The binder covers a patch made up of a helix near the target's C-terminus, the loop that follows it, and a neighbouring strand and loop. The target is an AbrB/MazE/SpoVT family DNA-binding domain-containing protein from Ignisphaera, and the binder is an antibody Fv. All structures and binding outcomes described here are computed predictions, not measurements.

Target sequence: MEQTLSKKIRVREVEVRRIIGKKNVKNKTYSYEYYTLSLNLYVPRNIVERYGYEFVVIRDEDKGIITLMPKKLAEEQGIISK

Starting design: VH: QVQLQESGPGLVKPSETLSLTCTVSGFTGPHWNIHWVRQAPGKGLEWLGVIFFGILIIYNTPFTSRLTISVDTSKNQFSLKLSSVTAADTAVYYCARTYYGAFVHWGQGTLVTVSS VL: EIVLTQSPDFQSVTPKEKVTITCRASQSVDTNLHWYQQKPDQSPKLLIKHASTLQSGIPSRFSGSGSGTDFTLTINSLEAEDAATYYCQQSRSFPLTFGQGTKLEIK

Folding the sequences together gives this model.
């Protein structure tokens, strides 16, 4: 469920999913695991109209924070190079 | 027009913490970045780190253990703290802002001398 | 870290002559290379952005060229006010880095 914190700020709880895969090599079974965040996010129309379709995902492992933002905005601010 | 101004004590004793403030005016929207750059007397420019709107902060590697960059958005004030200073930290300190990676706006700089 | 090496470190130049300053990057920065002028006791001033784009308000005698690792700043007809130290800076990757500087003096 989405919660409204202010006029333009919405919060939605999501949960990480653990995925376990198996691979057989020469009669041995190897397990590997990874973690995904399944997001079905609606992007506000005005953001798409202003910045287009391309986004970047920034993973700050030290702070444990993952940020999604328009690619054009990241370039403008110098987060990534153009 | 964006204007930046550094302020803080001009003299800091060795082993203490250097603390500077960058006051910014003229932001017209929610997107900003503030970098800190220093220049030892007679030397070149050294990039220290950046804070982007939101919570993204990147430090130059040699400074990761001593440097803290922060912001008080209610006052448009950006802070630099450098701990355990030595004479090697004597420099003019600038705050600055980029557009597409180029430094378009600079403060006037403030000299900090580390001396007993 | 991308190291930027400028050449020369110092140059004494006659007014109205052409000046060239080079900046070499230790790895490709594409066109993410910018040039600054700094006069004594002043903040740096942006001259050229993205290798070749003249910043607004900068005289047309300044120009830049290059991509990848080799870049040149050119002052087509030097004026007395151009005596300063010049720096290149890359924004391709963090940490952002500056060249060591090139000091120009007037003969």
């Amino acid at each position: 469920m989405e919660q409204t914190l202010s006029k333009k700020i919405r919060v939605r709880e999501v949960e990480v999913r653990r995925i376990i895969g198996k691979k057989n090599v020469k009669n041995k079974t190897y397990s590997y695991e990874y973690y995904t965040l399944s997001l079905n996010l609606y992007v506000p129309r005005n953001i798409v109209e202003r910045y287009g379709y391309e986004f970047v995902v920034i993973r700050d492992e030290d702070k444990g924070i993952i940020t999604l933002m328009p690619k054009k905005l990241a370039e403008e601010q110098g987060i990534i190079s153009k | 027009q964006v204007q930046l101004q550094e302020s803080g004590p001009g003299l800091v004793k060795p082993s203490e913490t250097l603390s500077l403030t960058c006051t910014v005016s003229g932001f017209t929207g929610p997107h900003w970045n503030i970098h800190w750059v220093r220049q030892a007397p007679g030397k070149g420019l050294e990039w220290l780190g950046v804070i982007f709107f939101g919570i993204l902060i990147i430090y130059n590697t040699p400074f990761t253990s001593r440097l803290t960059i922060s912001v008080d958005t209610s006052k448009n004030q950006f802070s630099l703290k450098l701990s355990s200073v030595t004479a090697a930290d004597t420099a003019v300190y600038y705050c600055a802002r980029t557009y597409y990676g180029a430094f378009v706006h600079w403060g006037q700089g403030t000299l900090v001398t580390v001396s007993s | 870290e991308i190291v930027l090496t400028q050449s020369p470190d110092f140059q004494s130049v006659t007014p109205k002559e052409k000046v060239t300053i080079t900046c070499r990057a230790s790895q490709s920065v594409d066109t993410n290379l910018h040039w600054y002028q700094q006069k004594p006791d002043q903040s740096p001033k942006l001259l050229i952005k993205h290798a070749s784009t003249l910043q607004s308000g900068i005289p047309s005698r300044f120009s830049g060229s290059g991509s990848g690792t080799d870049f040149t700043l050119t002052i087509n007809s030097l004026e007395a006010e151009d005596a300063a130290t010049y720096y290149c800076q890359q924004s391709r990757s963090f940490p952002l880095t500056f060249g060591q500087g090139t000091k120009l003096e007037i003969k």

Binder residues carry the prefix H: or L: for the heavy or light chain, and target residues have no prefix. Numbering is sequential along each chain.

In the starting design, H:H31 of CDR-H1 rests against L73, while H:N33 hydrogen-bonds to the backbone and side chain of Q77. In CDR-H2, H:F52 covers Q77, G78 and I79, H:F53 meets M69, L73 and Q77, and the backbone of H:I55 hydrogen-bonds to K63. H:Y100 of CDR-H3 lies along E75 and E76, and both H:L56 and L:F94 touch I79.

The H:I55Y mutant is predicted to bind more tightly than the starting design. In place of the backbone hydrogen bond to K63, the tyrosine lies against I65 and T67 and hydrogen-bonds to T67. Its longer, polar-tipped side chain probably helps by reaching a strand that isoleucine leaves unused. This mutant becomes the working design.

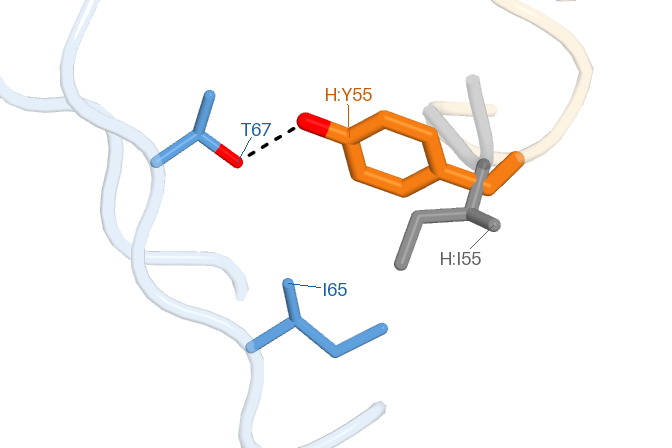
H:I55Y beside target I65 and T67, with the old side chain in gray, the new one in orange and target residues in blue. Here and below, any dashes link polar atoms that lie close in one sampled model; some don't hold up in repeat predictions, and the text doesn't count them.

H:H31T leaves predicted binding about level with the working design. The histidine hydrogen-bonds to Y51 and contacts L73 and Q77, whereas threonine makes no lasting contact. The adjacent H:W32 now settles against Q77, which may make up for the loss. Histidine is retained.

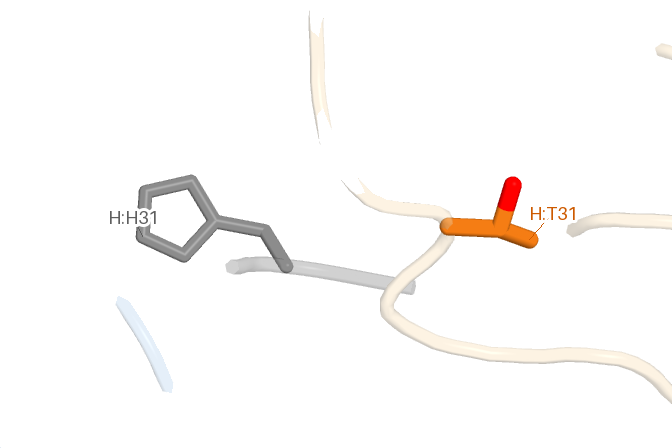
H:H31T, with the old binder superimposed on the new pose and no target residue near enough to draw.

With H:F53Y, the antibody is predicted to bind more weakly, and the mutation is dropped. Phenylalanine in the working design touches M69, L73, Q77 and I79, but tyrosine keeps only M69, and the hydrogen bond from H:Y55 to T67 disappears. The added hydroxyl seems poorly suited to this largely nonpolar surface.

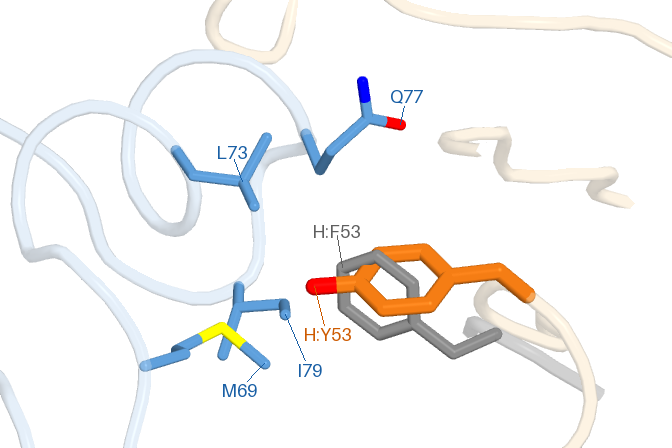
H:F53Y among target M69, L73, Q77 and I79.

H:F53L makes no appreciable difference to predicted binding. Leucine holds on to M69 and Q77 while giving up L73 and I79, which suggests that a hydrophobic side chain can serve here without being aromatic. The working design keeps phenylalanine.

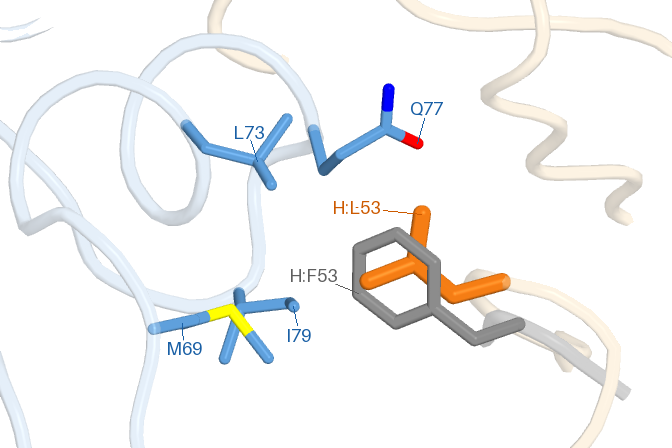
H:F53L among target M69, L73, Q77 and I79.

The H:Y55K mutant is expected to bind about as tightly as the working design and is not adopted. Lysine gives up the tyrosine's contacts with I65 and T67 and only grazes the like-charged K63. Elsewhere, H:F53 loses I79 and the backbone of L:R92 gains a hydrogen bond to S81, a gain that may offset the losses.

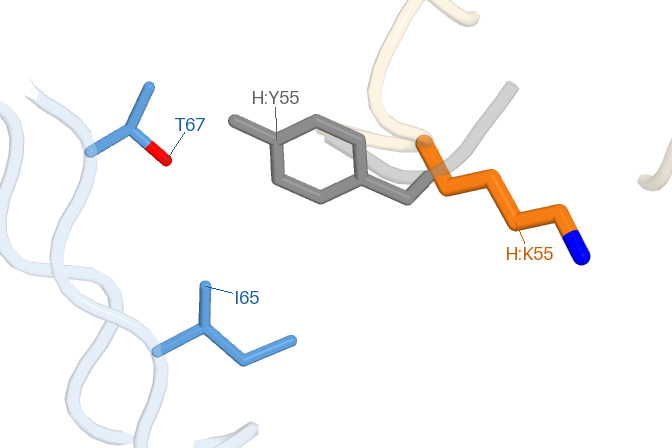
H:Y55K beside target I65 and T67.

In CDR-H3, H:Y99R leaves the computed affinity essentially unchanged. Tyrosine leans on E76 in the helix, and arginine forms a salt bridge with the same residue. The charge pair may be worth no more than the ring contact it replaces, since both charges must shed water to meet. Tyrosine stays.

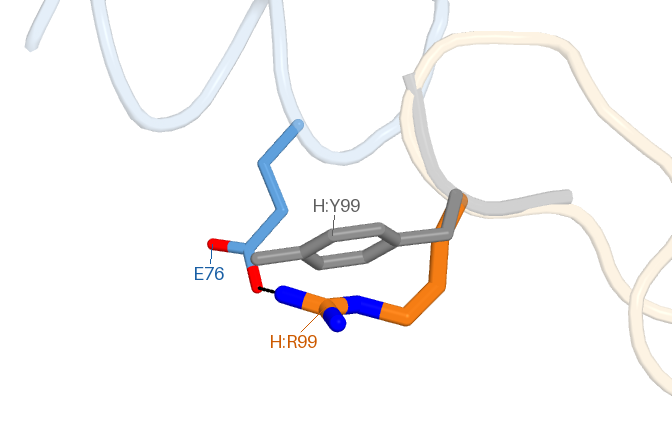
H:Y99R next to target E76.

At the next position, the H:Y100N mutant is predicted to bind more weakly. Asparagine preserves the backbone-to-backbone hydrogen bond with E76 and also bonds to that backbone through its side chain, but the ring's packing against E75, E76 and K82 is gone. Broad surface contact appears to matter more here than added hydrogen bonding, and the mutation is set aside.

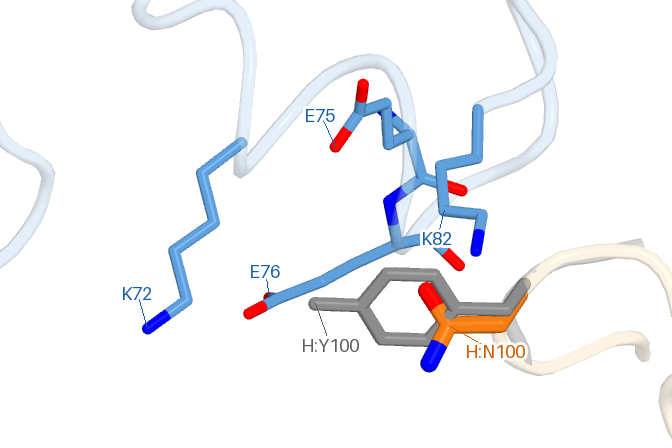
H:Y100N with target K72, E75, E76 and K82.

The H:F53I mutant is predicted to bind more weakly than the working design and is not kept. Isoleucine only brushes M69, L73 and Q77, no longer reaches I79, and leaves H:Y55 without its hydrogen bond to T67. Because its isomer leucine is tolerated, shape is the likely cause: branching next to the backbone may keep the side chain from settling onto the patch.

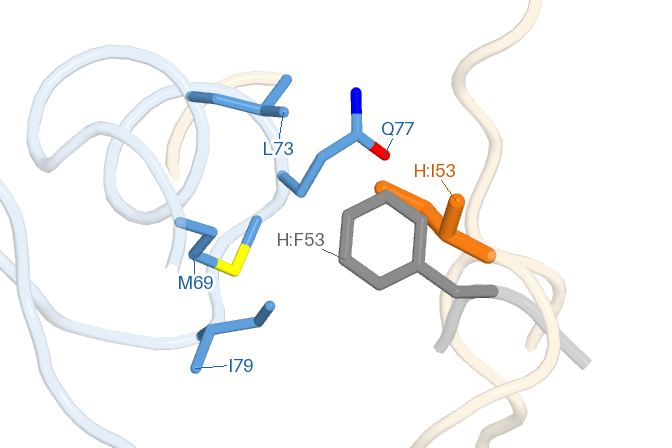
H:F53I among target M69, L73, Q77 and I79.

H:G54I, in CDR-H2, gives a mutant that is predicted to bind more tightly. Glycine has no stable contact with the target, while isoleucine sits against T67 on the strand. The new packing apparently outweighs the loss of the H:F53 contact with I79 and the H:Y55 hydrogen bond to T67. The working design now carries H:G54I + H:I55Y.

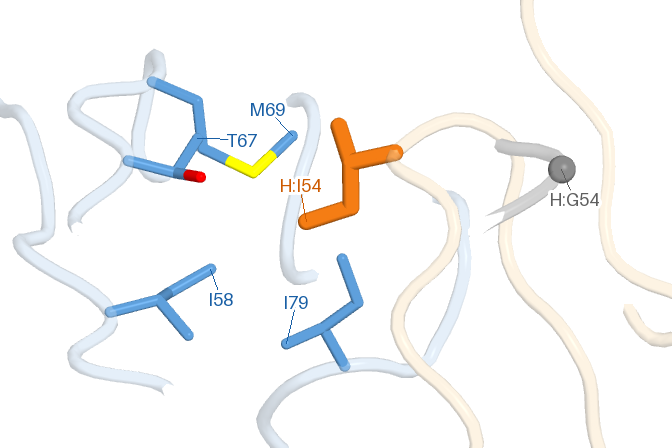
H:G54I with target I58, T67, M69 and I79, the old binder superimposed on the new pose.

With H:G101L in CDR-H3, the antibody is predicted to bind far more weakly. Leucine presses against G78, which glycine only skims, but H:Y99 loses its contact with E76. A bulky side chain may crowd the loop or disfavor a backbone shape that glycine allows, although the contacts alone do not explain so large a drop. Glycine is retained.

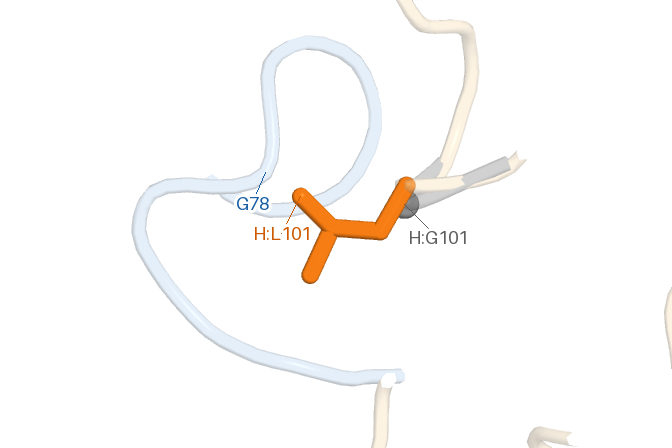
H:G101L next to target G78.

The H:F52Y mutant is predicted to bind far more weakly and is not carried forward. Phenylalanine spans Q77, G78 and I79, where the target's helix gives way to a loop. The mutant cannot be placed reliably on the target, so there are no new contacts to explain the result.

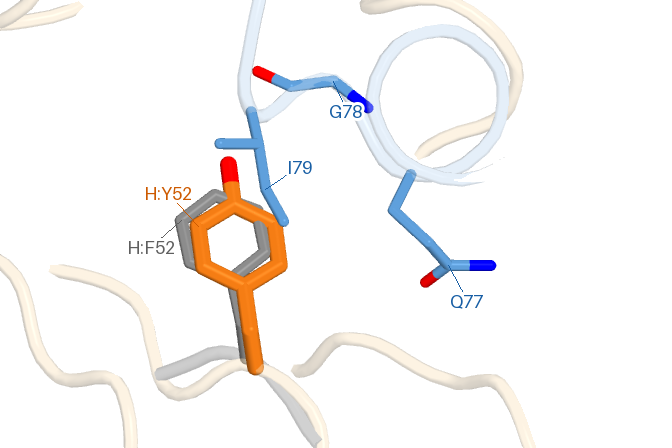
H:F52Y with target Q77, G78 and I79.

In CDR-H1, H:H31D yields a mutant predicted to bind far more weakly. Histidine touches L73 and Q77 in the working design, and with aspartate the binding position is too uncertain to interpret. Since threonine is tolerated in an earlier working design, the negative charge is a plausible cause, given that the nearby helix carries E75 and E76. Histidine stays.

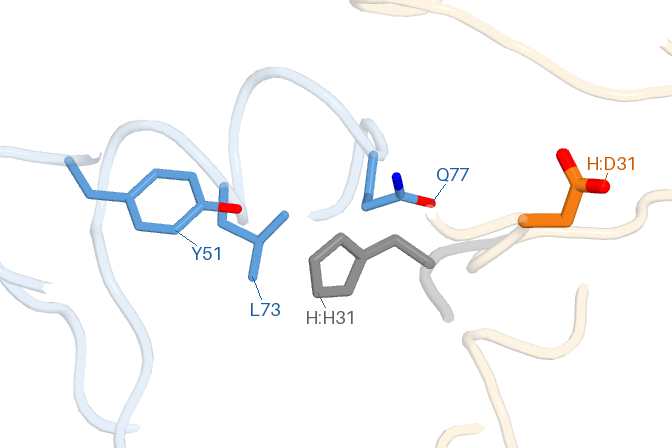
H:H31D with target Y51, L73 and Q77.

Predicted binding holds steady with H:Y100H. Histidine keeps the packing against E75 and E76 and the backbone hydrogen bond with E76, although it misses K82 and H:H31 lets go of Q77. Set beside the asparagine result, this suggests that a flat ring along the helix is the useful feature. The working design keeps tyrosine.

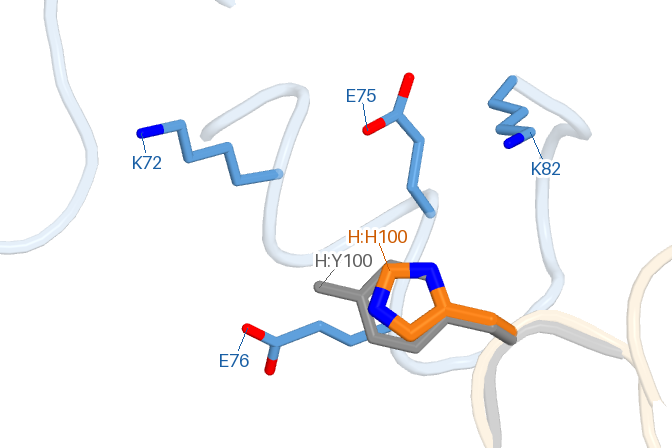
H:Y100H with target K72, E75, E76 and K82.

With H:F52L, the antibody is predicted to bind far more weakly, and phenylalanine is retained. Leucine still meets Q77 and I79 but not G78, and H:N33 loses its hydrogen bond to the backbone of Q77. A contact gained between L:F94 and I79 does not compensate. The ring probably both covers the end of the helix and helps hold H:N33 in position.

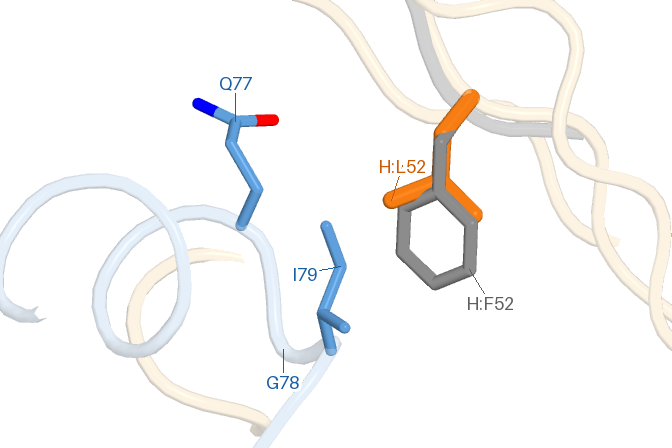
H:F52L with target Q77, G78 and I79.

The H:Y55D mutant is predicted to bind more tightly. With H:I54 beside it, the tyrosine is left with only a backbone hydrogen bond to K63. Aspartate keeps that bond and adds a salt bridge to the same loop lysine, which is the likely source of the gain. The mutation joins H:G54I in the working design.

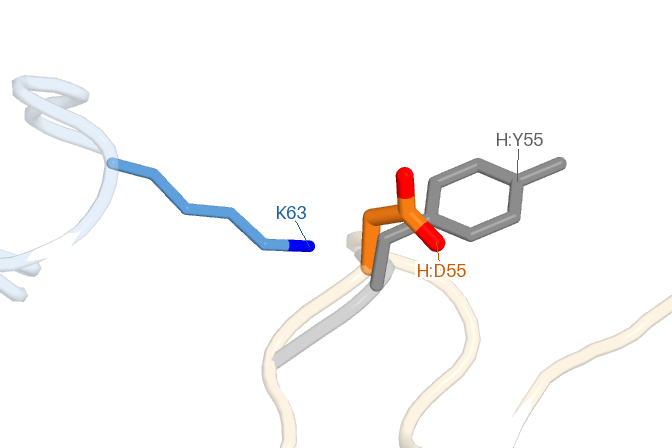
H:Y55D next to target K63.

Made in this new working design, H:F52Y leaves predicted binding about the same and is not adopted. Tyrosine covers Q77, G78 and I79 as phenylalanine does and adds a hydrogen bond to the backbone of G78. H:I54 gains M69, while H:H31 loses Q77 and H:D55 loses its backbone bond to K63, so the changes may cancel. The contrast with the same mutation alongside H:Y55 suggests that tolerance of the hydroxyl depends on the rest of CDR-H2.

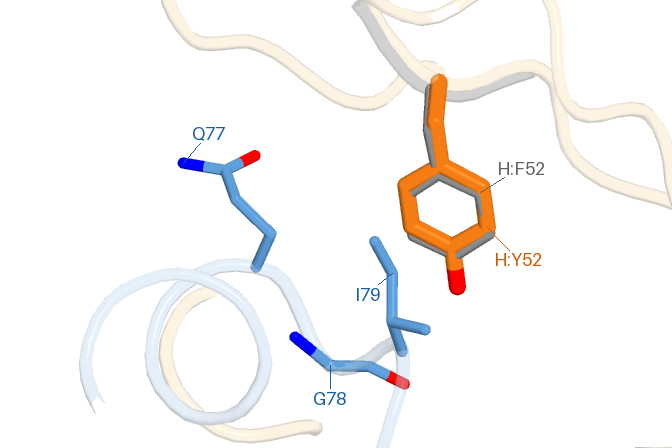
H:F52Y with target Q77, G78 and I79.

The best design overall carries H:G54I + H:I55D relative to the starting design and is predicted to bind far more tightly than it. Confidence in the modelled interface is moderate.

Final design: VH: QVQLQESGPGLVKPSETLSLTCTVSGFTGPHWNIHWVRQAPGKGLEWLGVIFFIDLIIYNTPFTSRLTISVDTSKNQFSLKLSSVTAADTAVYYCARTYYGAFVHWGQGTLVTVSS VL: EIVLTQSPDFQSVTPKEKVTITCRASQSVDTNLHWYQQKPDQSPKLLIKHASTLQSGIPSRFSGSGSGTDFTLTINSLEAEDAATYYCQQSRSFPLTFGQGTKLEIK

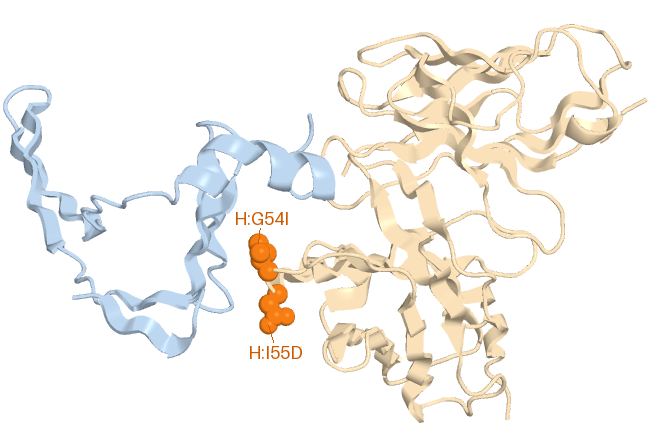
The whole final complex, with the target in pale blue, the binder in pale orange and the side chains of H:G54I + H:I55D as orange spheres.

The predictions favor a binder that holds the end of the target's helix with rings and hydrogen bonds from the heavy chain. H:F52 covers Q77, G78 and I79, H:N33 bonds to Q77, and a tyrosine or histidine at H:100 lies along E75 and E76. The patch around M69 suits phenylalanine or leucine at H:53, and H:31 accepts histidine or threonine. The predicted gains come from extending CDR-H2 over the adjacent strand and loop, with a hydrophobic isoleucine at H:54 against T67 and, beside it, an acidic side chain at H:55 paired with K63.

The predictions disfavor aspartate at H:31, leucine at H:52, tyrosine or isoleucine at H:53, asparagine in place of the ring at H:100, and a bulky replacement for H:G101. Tyrosine at H:52 is at best neutral and can be very costly, depending on its neighbours. A new hydrogen bond or salt bridge at the helix brings no predicted benefit when it comes at the expense of existing packing.